Tuning a minibinder against a Smittium simulii gag domain protein

The binder covers a mostly helical face of its target, where hydrophobic side chains lie between a run of acidic residues and a short N-terminal strand. The target is a retrotransposon gag domain-containing protein from Smittium simulii, and the sequence used may be a single domain of it.

Target sequence: MNTEHLGDGTDIDKPEIWIKKFEKLAGMNKWSDQETSDVFEFLMSGRAGEWYSNKAKMVEWTSIKKEFLAQFSA

Starting binder, 79 residues: MLEIEIRYRGYTLYFTEDGRARAIDENGNEIEMPAVDLIRDMLSKRFRRRGGRISRESARSIYRFILANFYERVRARQQ

Backbone model:
């Protein structure tokens, strides 16, 4: 049996596209900034998860989004 | 059947395409339950401290989001 170890948003070829899809999800669910950040944390794995663990003191979604794109869009 | 791994707050979570999931804690204790229920349980502990909790509808949308991103990555690798 093969197990694929995927962060569903963490090994992304196109981080901007992932973020837009995630923000659409958050908008459809009408999550607050904190709820959006909590779900974002849940979805992070792999290299993005380690990065997020180091940034976990940021709770504002706008700040988290900015840092994520700066880190993974290059 | 393929499993999608998510690590969250000391848990290792495996989601399968059949709507089920497994959670393994830091001590190796394992439970299996519907994926939507697992997501709801994992996130509601955080939401509960703020006087709220995640709905089943939101948990279902998160599960579908997890699956959609997995399929996108599989398709990208095959090209």
């Amino acid at each position: 049996m093969n197990t694929e170890h995927l962060g569903d948003g963490t090994d992304i070829d196109k981080p901007e596209i992932w973020i837009k899809k995630f923000e659409k999800l958050a908008g459809m669910n009408k999550w607050s900034d904190q709820e959006t950040s909590d779900v974002f944390e849940f979805l992070m794995s792999g290299r993005a998860g380690e990065w997020y663990s180091n940034k976990a003191k940021m709770v504002e979604w706008t700040s988290i989004k900015k840092e994520f794109l700066a880190q993974f869009s290059a | 059947m393929l499993e999608i791994e998510i690590r969250y707050r000391g848990y290792t979570l495996y989601f399968t395409e059949d709507g089920r999931a497994r959670a393994i804690d830091e001590n190796g204790n394992e439970i299996e339950m519907p994926a939507v229920d697992l997501i709801r349980d994992m996130l509601s502990k955080r939401f509960r401290r703020r006087g709220g909790r995640i709905s089943r509808e939101s948990a279902r949308s998160i599960y579908r989001f997890i699956l959609a991103n997995f399929y996108e990555r599989v398709r990208a690798r095959q090209q």

All structures here are predicted, and every binding outcome is computed from them rather than measured.

At the start, binder I6, Y8, L13, F15, I39, M42, L43 and I62 gather around target F42. Binder F65, on helix 2, lies against target W18, K21, F22, L25 and L43. Binder R9 forms a salt bridge with target E41, while binder R46 and R50 pair with target D38. Each mutant is made from the best design so far, called the current lead, and compared with it.

With M1S+L2N, predicted binding comes out stronger than for the starting design. At the binder's N-terminus, S1 only brushes target M1 and N2, as the methionine did. Binder position 2, on strand 1, gives up its packing against target E4, and binder N69 loses a hydrogen bond to target K21. These contacts do not explain the gain. The mutant becomes the current lead.

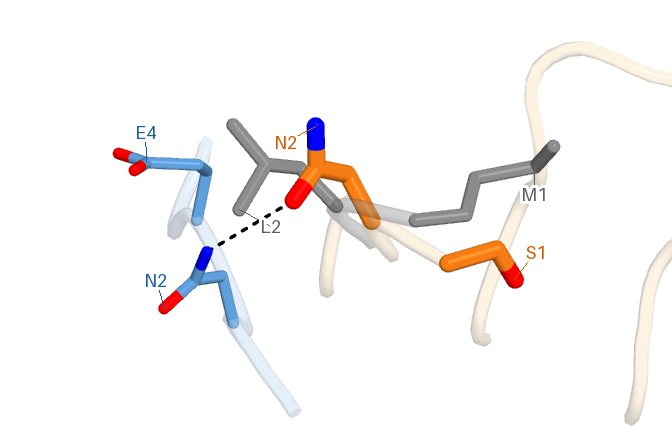
M1S+L2N beside target N2 and E4, with old side chains in gray, new ones in orange and target residues in blue. Only one of the repeated predictions is pictured each time, with dashes for its possible hydrogen bonds; the description keeps to bonds found in a majority of the models.

The E57S+R73Q mutant is predicted to keep its affinity. Both edits are on helix 2, where position 57 grazes target N29 either way. Binder R73 lies along target L6, D11 and I12 and forms a salt bridge with D11. The neutral glutamine stays against D11 and hydrogen-bonds to its backbone, which may offset the lost charge pair. Neither edit is kept.

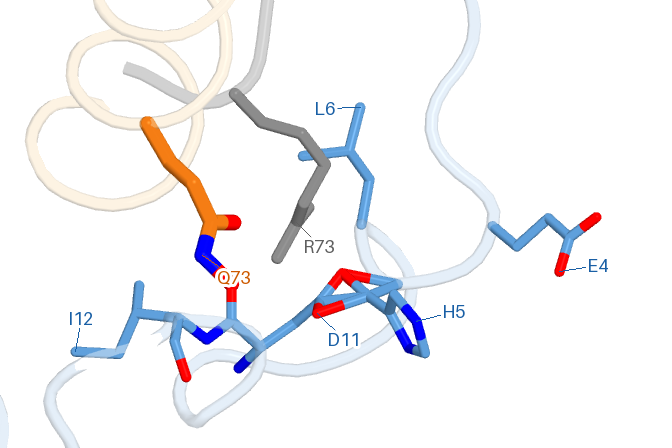
R73Q with target E4, H5, L6, D11 and I12.

Here is how Y8F+R77Y fares: in the model, it binds about the same. On strand 1, phenylalanine covers target E41 and F42 as tyrosine does, suggesting that the hydroxyl is dispensable. On helix 2, R77Y removes a salt bridge with target E4. The binder shifts, and its E3 loses a backbone hydrogen bond to target E4. The current lead stands.

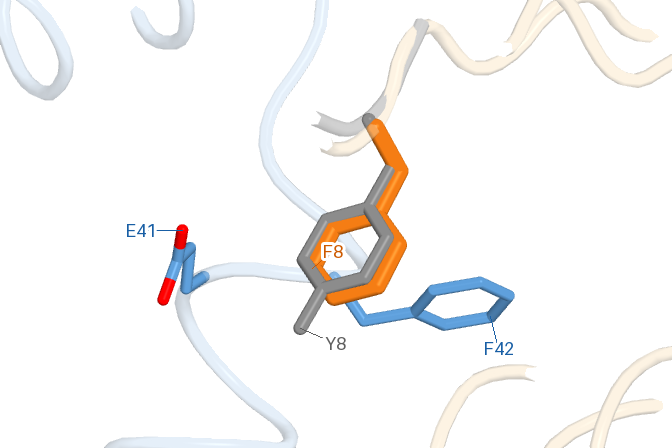
Y8F with target E41 and F42.

For E3S+R7E+F47I, the computed verdict is neutral. On strand 1, binder S3 lacks the backbone bond to target E4, and position 7 stays at the fringe of target M44 and S45 despite its reversed charge. On helix 1, I47 rests on target E35 and D38 as the phenylalanine did, so a ring seems unnecessary there. The edits are dropped.

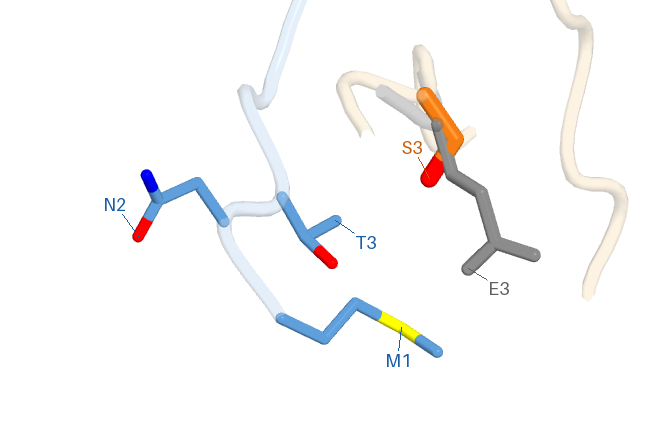
E3S with target M1, N2 and T3.

With E5L+R46T, modelled binding comes out about equal to the current lead's. Binder E5 hardly reaches the target, whereas leucine settles against target T3 and H5 and makes a backbone hydrogen bond with E4. On helix 1, T46 sits against target D38, which the arginine only skims in the current lead. The added contacts bring no clear benefit, and the mutant is set aside.

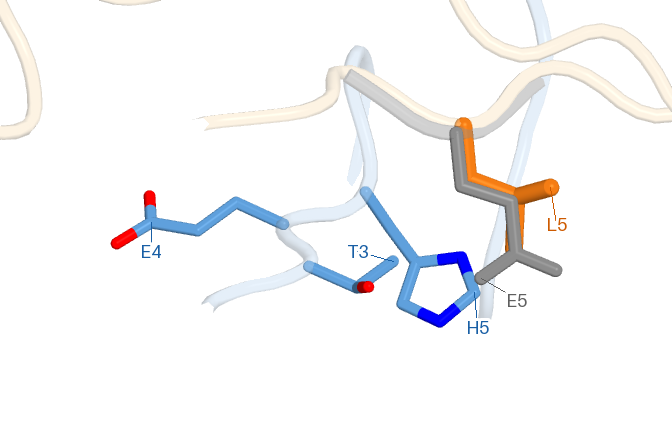
E5L with target T3, E4 and H5.

The R50F+F65I mutant loses a great deal of predicted affinity. In the binder's loop, F50 cannot replace arginine's salt bridge with target D38. On helix 2, I65 keeps target L25 and L43 and picks up L6, but lets go of W18, K21 and F22, and the binder moves. Either the lost charge pair or the lost ring could be responsible, and both edits are discarded.

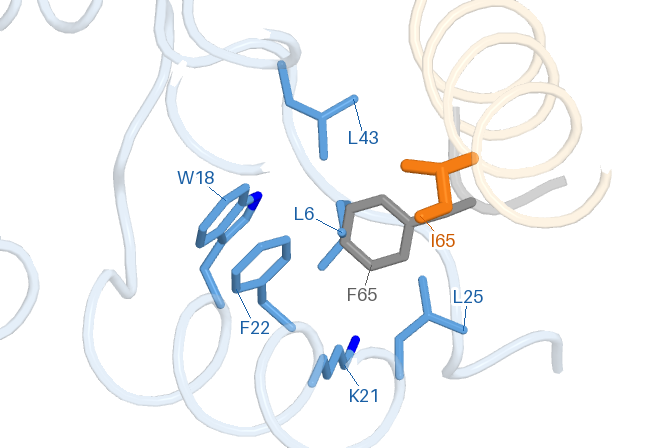
F65I with target L6, W18, K21, F22, L25 and L43.

As for L13F+F65L, it is expected to bind far worse. Position 13, on strand 2, contacts target F42 with either side chain. Binder L65, however, reaches only target L6 and L25, leaving most of the phenylalanine's patch as the pose changes. A second large loss involving position 65 suggests that hydrophobicity alone cannot stand in for a flat ring, though neither mutant isolates that position. The current lead is unchanged.

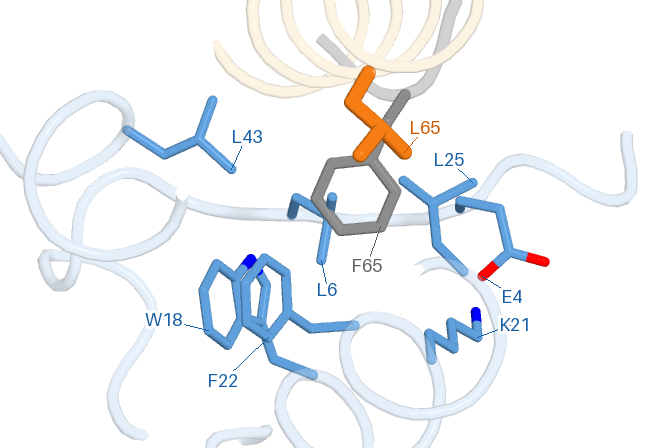
F65L with target E4, L6, W18, K21, F22, L25 and L43.

For I4L+E5D+F65E, the predicted verdict is a loss. On strand 1, position 4 comes away from target L6, and position 5 loses its faint contact with target H5 and S45. Binder E65 hydrogen-bonds to the backbone of target L6 and still touches L25, but leaves W18, K21, F22 and L43 as the binder repositions. A carboxylate probably suits that largely nonpolar patch poorly. None of the edits goes forward.

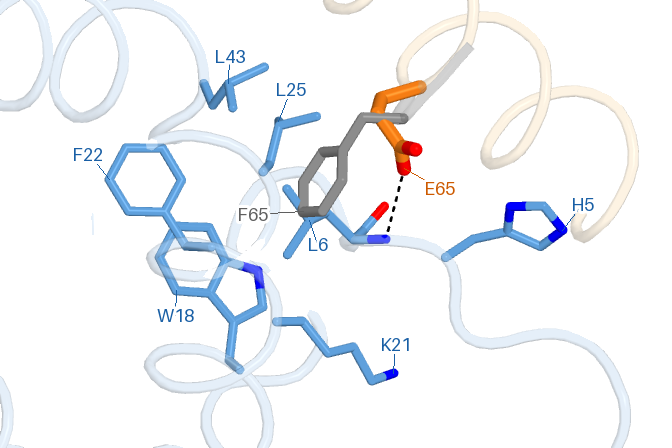
F65E with target H5, L6, W18, K21, F22, L25 and L43.

With F70L+R73K, computed binding is about level with the current lead's. On helix 2, position 70 loses a glancing contact with target E4. Binder K73 merely grazes target D11, without arginine's salt bridge or its packing on target L6 and I12. In the shifted pose, binder R46 pairs with target E41, which may compensate. The mutant is not adopted.

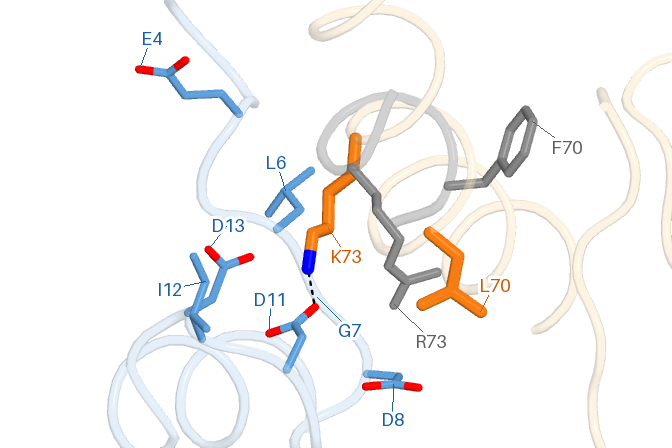
F70L+R73K with target E4, L6, G7, D8, D11, I12 and D13.

The R7D+F47M+R73K mutant gains predicted affinity. Binder D7 remains at the edge of target M44 and S45, and M47 takes over the packing on target E35 and D38. Binder K73 again trades arginine's contacts for faint ones, while binder M42 and I62 come off target F42. Binder R46 gains a salt bridge to target E41, but that also appears in neutral mutants, so the contacts leave the gain unexplained. All three edits enter the current lead.

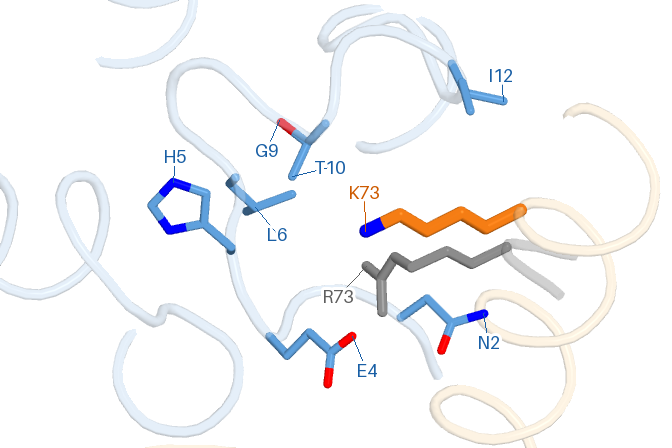
R73K with target N2, E4, H5, L6, G9, T10 and I12.

Here is how I39T+L43I+S61A fares: it is predicted to bind about the same. On helix 1, T39 still meets target F42, and I43 still meets target V39 and F42. On helix 2, alanine lacks the hydroxyl that bonds to target N29. New backbone bonds from binder strand 1 to target N2 and L6 may balance that loss. The current lead stays.

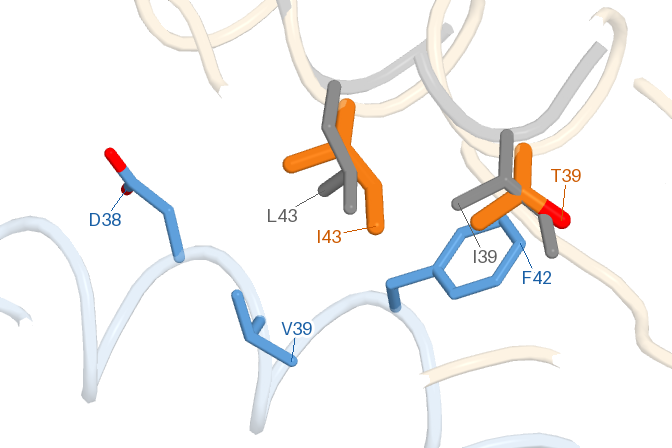
I39T+L43I with target D38, V39 and F42.

For F15Y+E72L, the modelled verdict is neutral. Tyrosine preserves the aromatic contact between strand 2 and target F42, while position 72 on helix 2 loses only a marginal touch on target K21. As the binder resettles, its M42 and I62 return to target F42 and its I6 leaves, apparently an even exchange. Neither edit is retained.

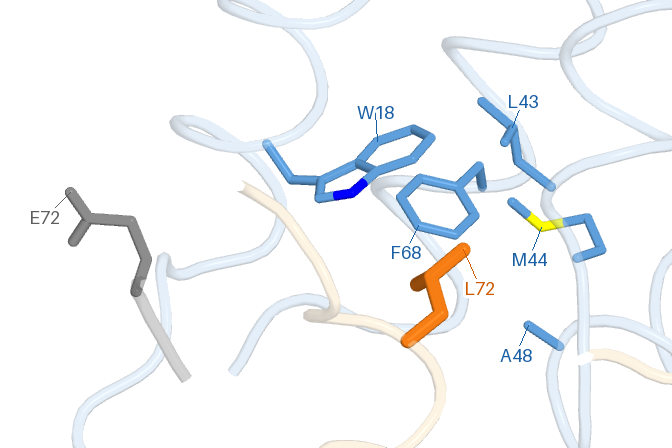
E72L with target W18, L43, M44, A48 and F68, the old binder laid onto the new pose.

With S61V+L67F, predicted binding comes out weaker than for the current lead. On helix 2, valine replaces serine's hydrogen bond to target N29 with packing on target L25, and position 67 has no stable target contact before or after. The S61A-containing mutant loses the same bond without a net penalty, so valine's branched bulk or an indirect effect of F67 is a likelier cause, perhaps through the accompanying change of pose. Both edits are rejected.

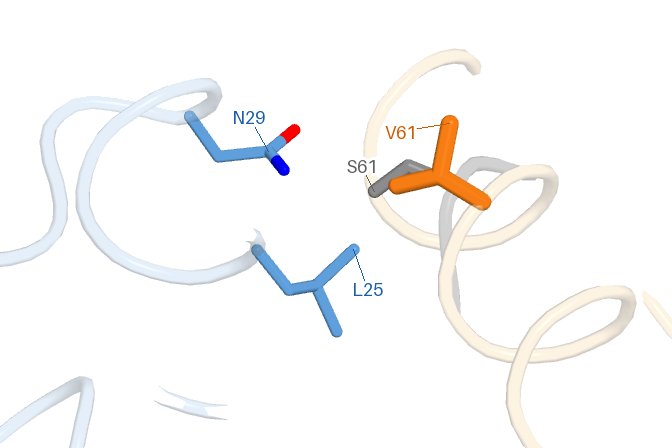
S61V with target L25 and N29.

The E5K+F65H mutant holds its computed affinity. Binder K5 lies against target T3 and H5 and bonds to the backbone of E4, a residue the glutamate only brushes. Binder H65 keeps target K21 and L25 but not W18, F22 or L43. Histidine's flat ring may partly substitute for phenylalanine, or the strand contacts may hide a cost. The current lead remains in place.

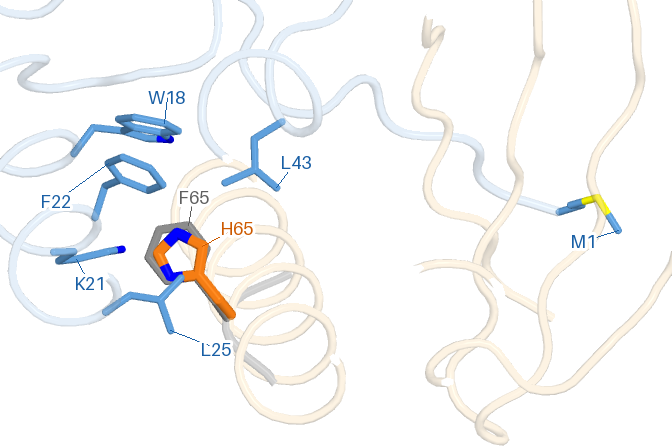
F65H with target M1, W18, K21, F22, L25 and L43.

As for I6K+I66L+A68P, it is expected to bind about as well as the current lead. On strand 1, K6 exchanges packing on target F42 for a hydrogen bond to that residue's backbone. On helix 2, L66 loosens from target L43, and position 68 stays out of contact. Proline usually strains a helix, and the pose does move, yet no net cost appears. The edits are left behind.

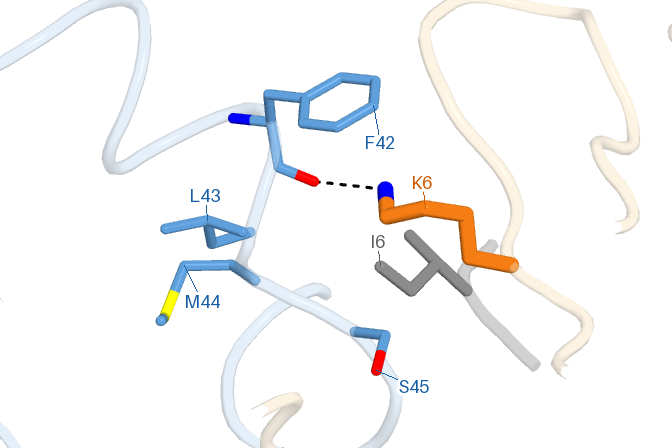
I6K with target F42, L43, M44 and S45.

For Y8G+L43F, the computed verdict is a large loss. Glycine removes the strand 1 ring that covers target E41 and F42. On helix 1, the larger F43 keeps target V39 and F42 and adds D38. The binder shifts, and its I6, L13 and F15 leave target F42 while its M42 and R46 move in. The pocket is probably disrupted by the missing ring, the added bulk or both. The mutant is discarded.

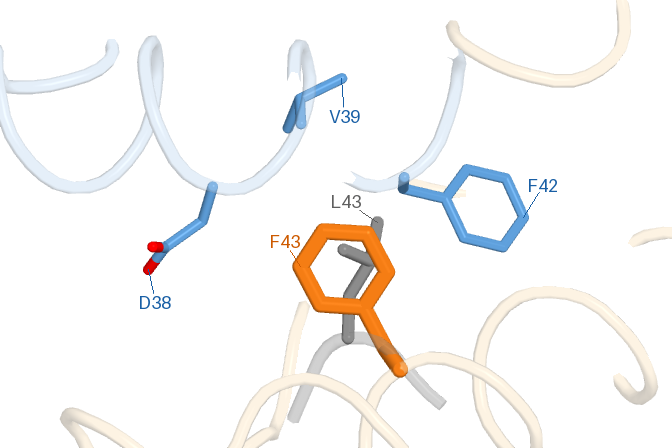
L43F with target D38, V39 and F42.

With E5R+F70L, modelled binding comes out stronger than for the current lead. Where glutamate only skims target E4, binder R5 makes backbone hydrogen bonds with target E4 and L6 and rests on H5. Binder L70 reaches target E4, which the phenylalanine does not, and binder S1 and N2 both bond to target N2. More complete strand pairing is a plausible explanation, although neither edit is tested alone. Both are kept.

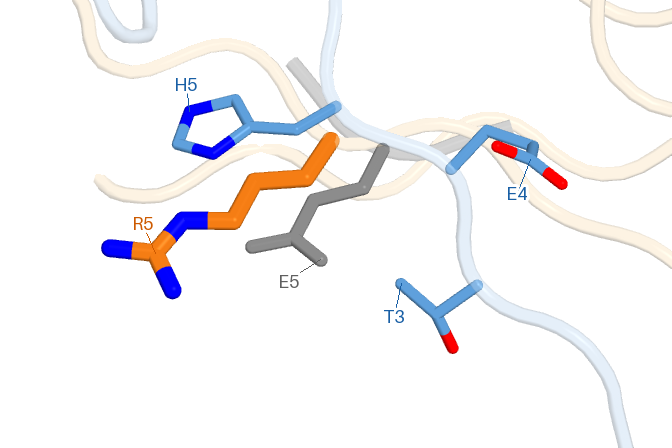
E5R with target T3, E4 and H5.

The best design overall carries M1S+L2N+E5R+R7D+F47M+F70L+R73K. It is predicted to bind far better than the starting design, and its interface is modelled with confidence.

Final binder: SNEIRIDYRGYTLYFTEDGRARAIDENGNEIEMPAVDLIRDMLSKRMRRRGGRISRESARSIYRFILANLYEKVRARQQ

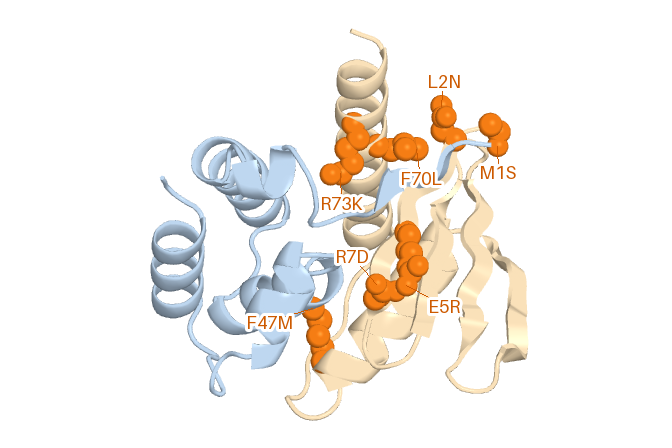
The final complex, with the target in pale blue, the binder in pale orange and the side chains that differ from the start as orange spheres.

The predictions favor a binder with two hydrophobic anchors. One is a pocket around target F42, lined by binder I6, Y8, L13, F15, I39, M42 and L43. It accepts modest substitutions and appears best served by an aromatic ring at position 8 and a medium aliphatic side chain at 43. The other is a flat ring at binder position 65, where phenylalanine gives the fullest coverage of target W18, K21, F22, L25 and L43.

Around these anchors, the favored design pairs its first strand with the backbone of target N2, E4 and L6. It has arginine at binder position 5 and aspartate at 7, the latter bonding to target H5 and S45 in the final model. Binder R9, R46 and R50 supply positive charge to target E41 and D38, and the small, polar S58 and S61 of the binder bond to target N29. Binder positions 47 and 73 tolerate several kinds of side chain.

The predictions disfavor aliphatic or acidic residues at binder position 65, glycine at 8 together with phenylalanine at 43, and valine at 61 together with phenylalanine at 67. Because every mutant combines edits, these preferences are inferences, and the best supported is to keep a ring at position 65.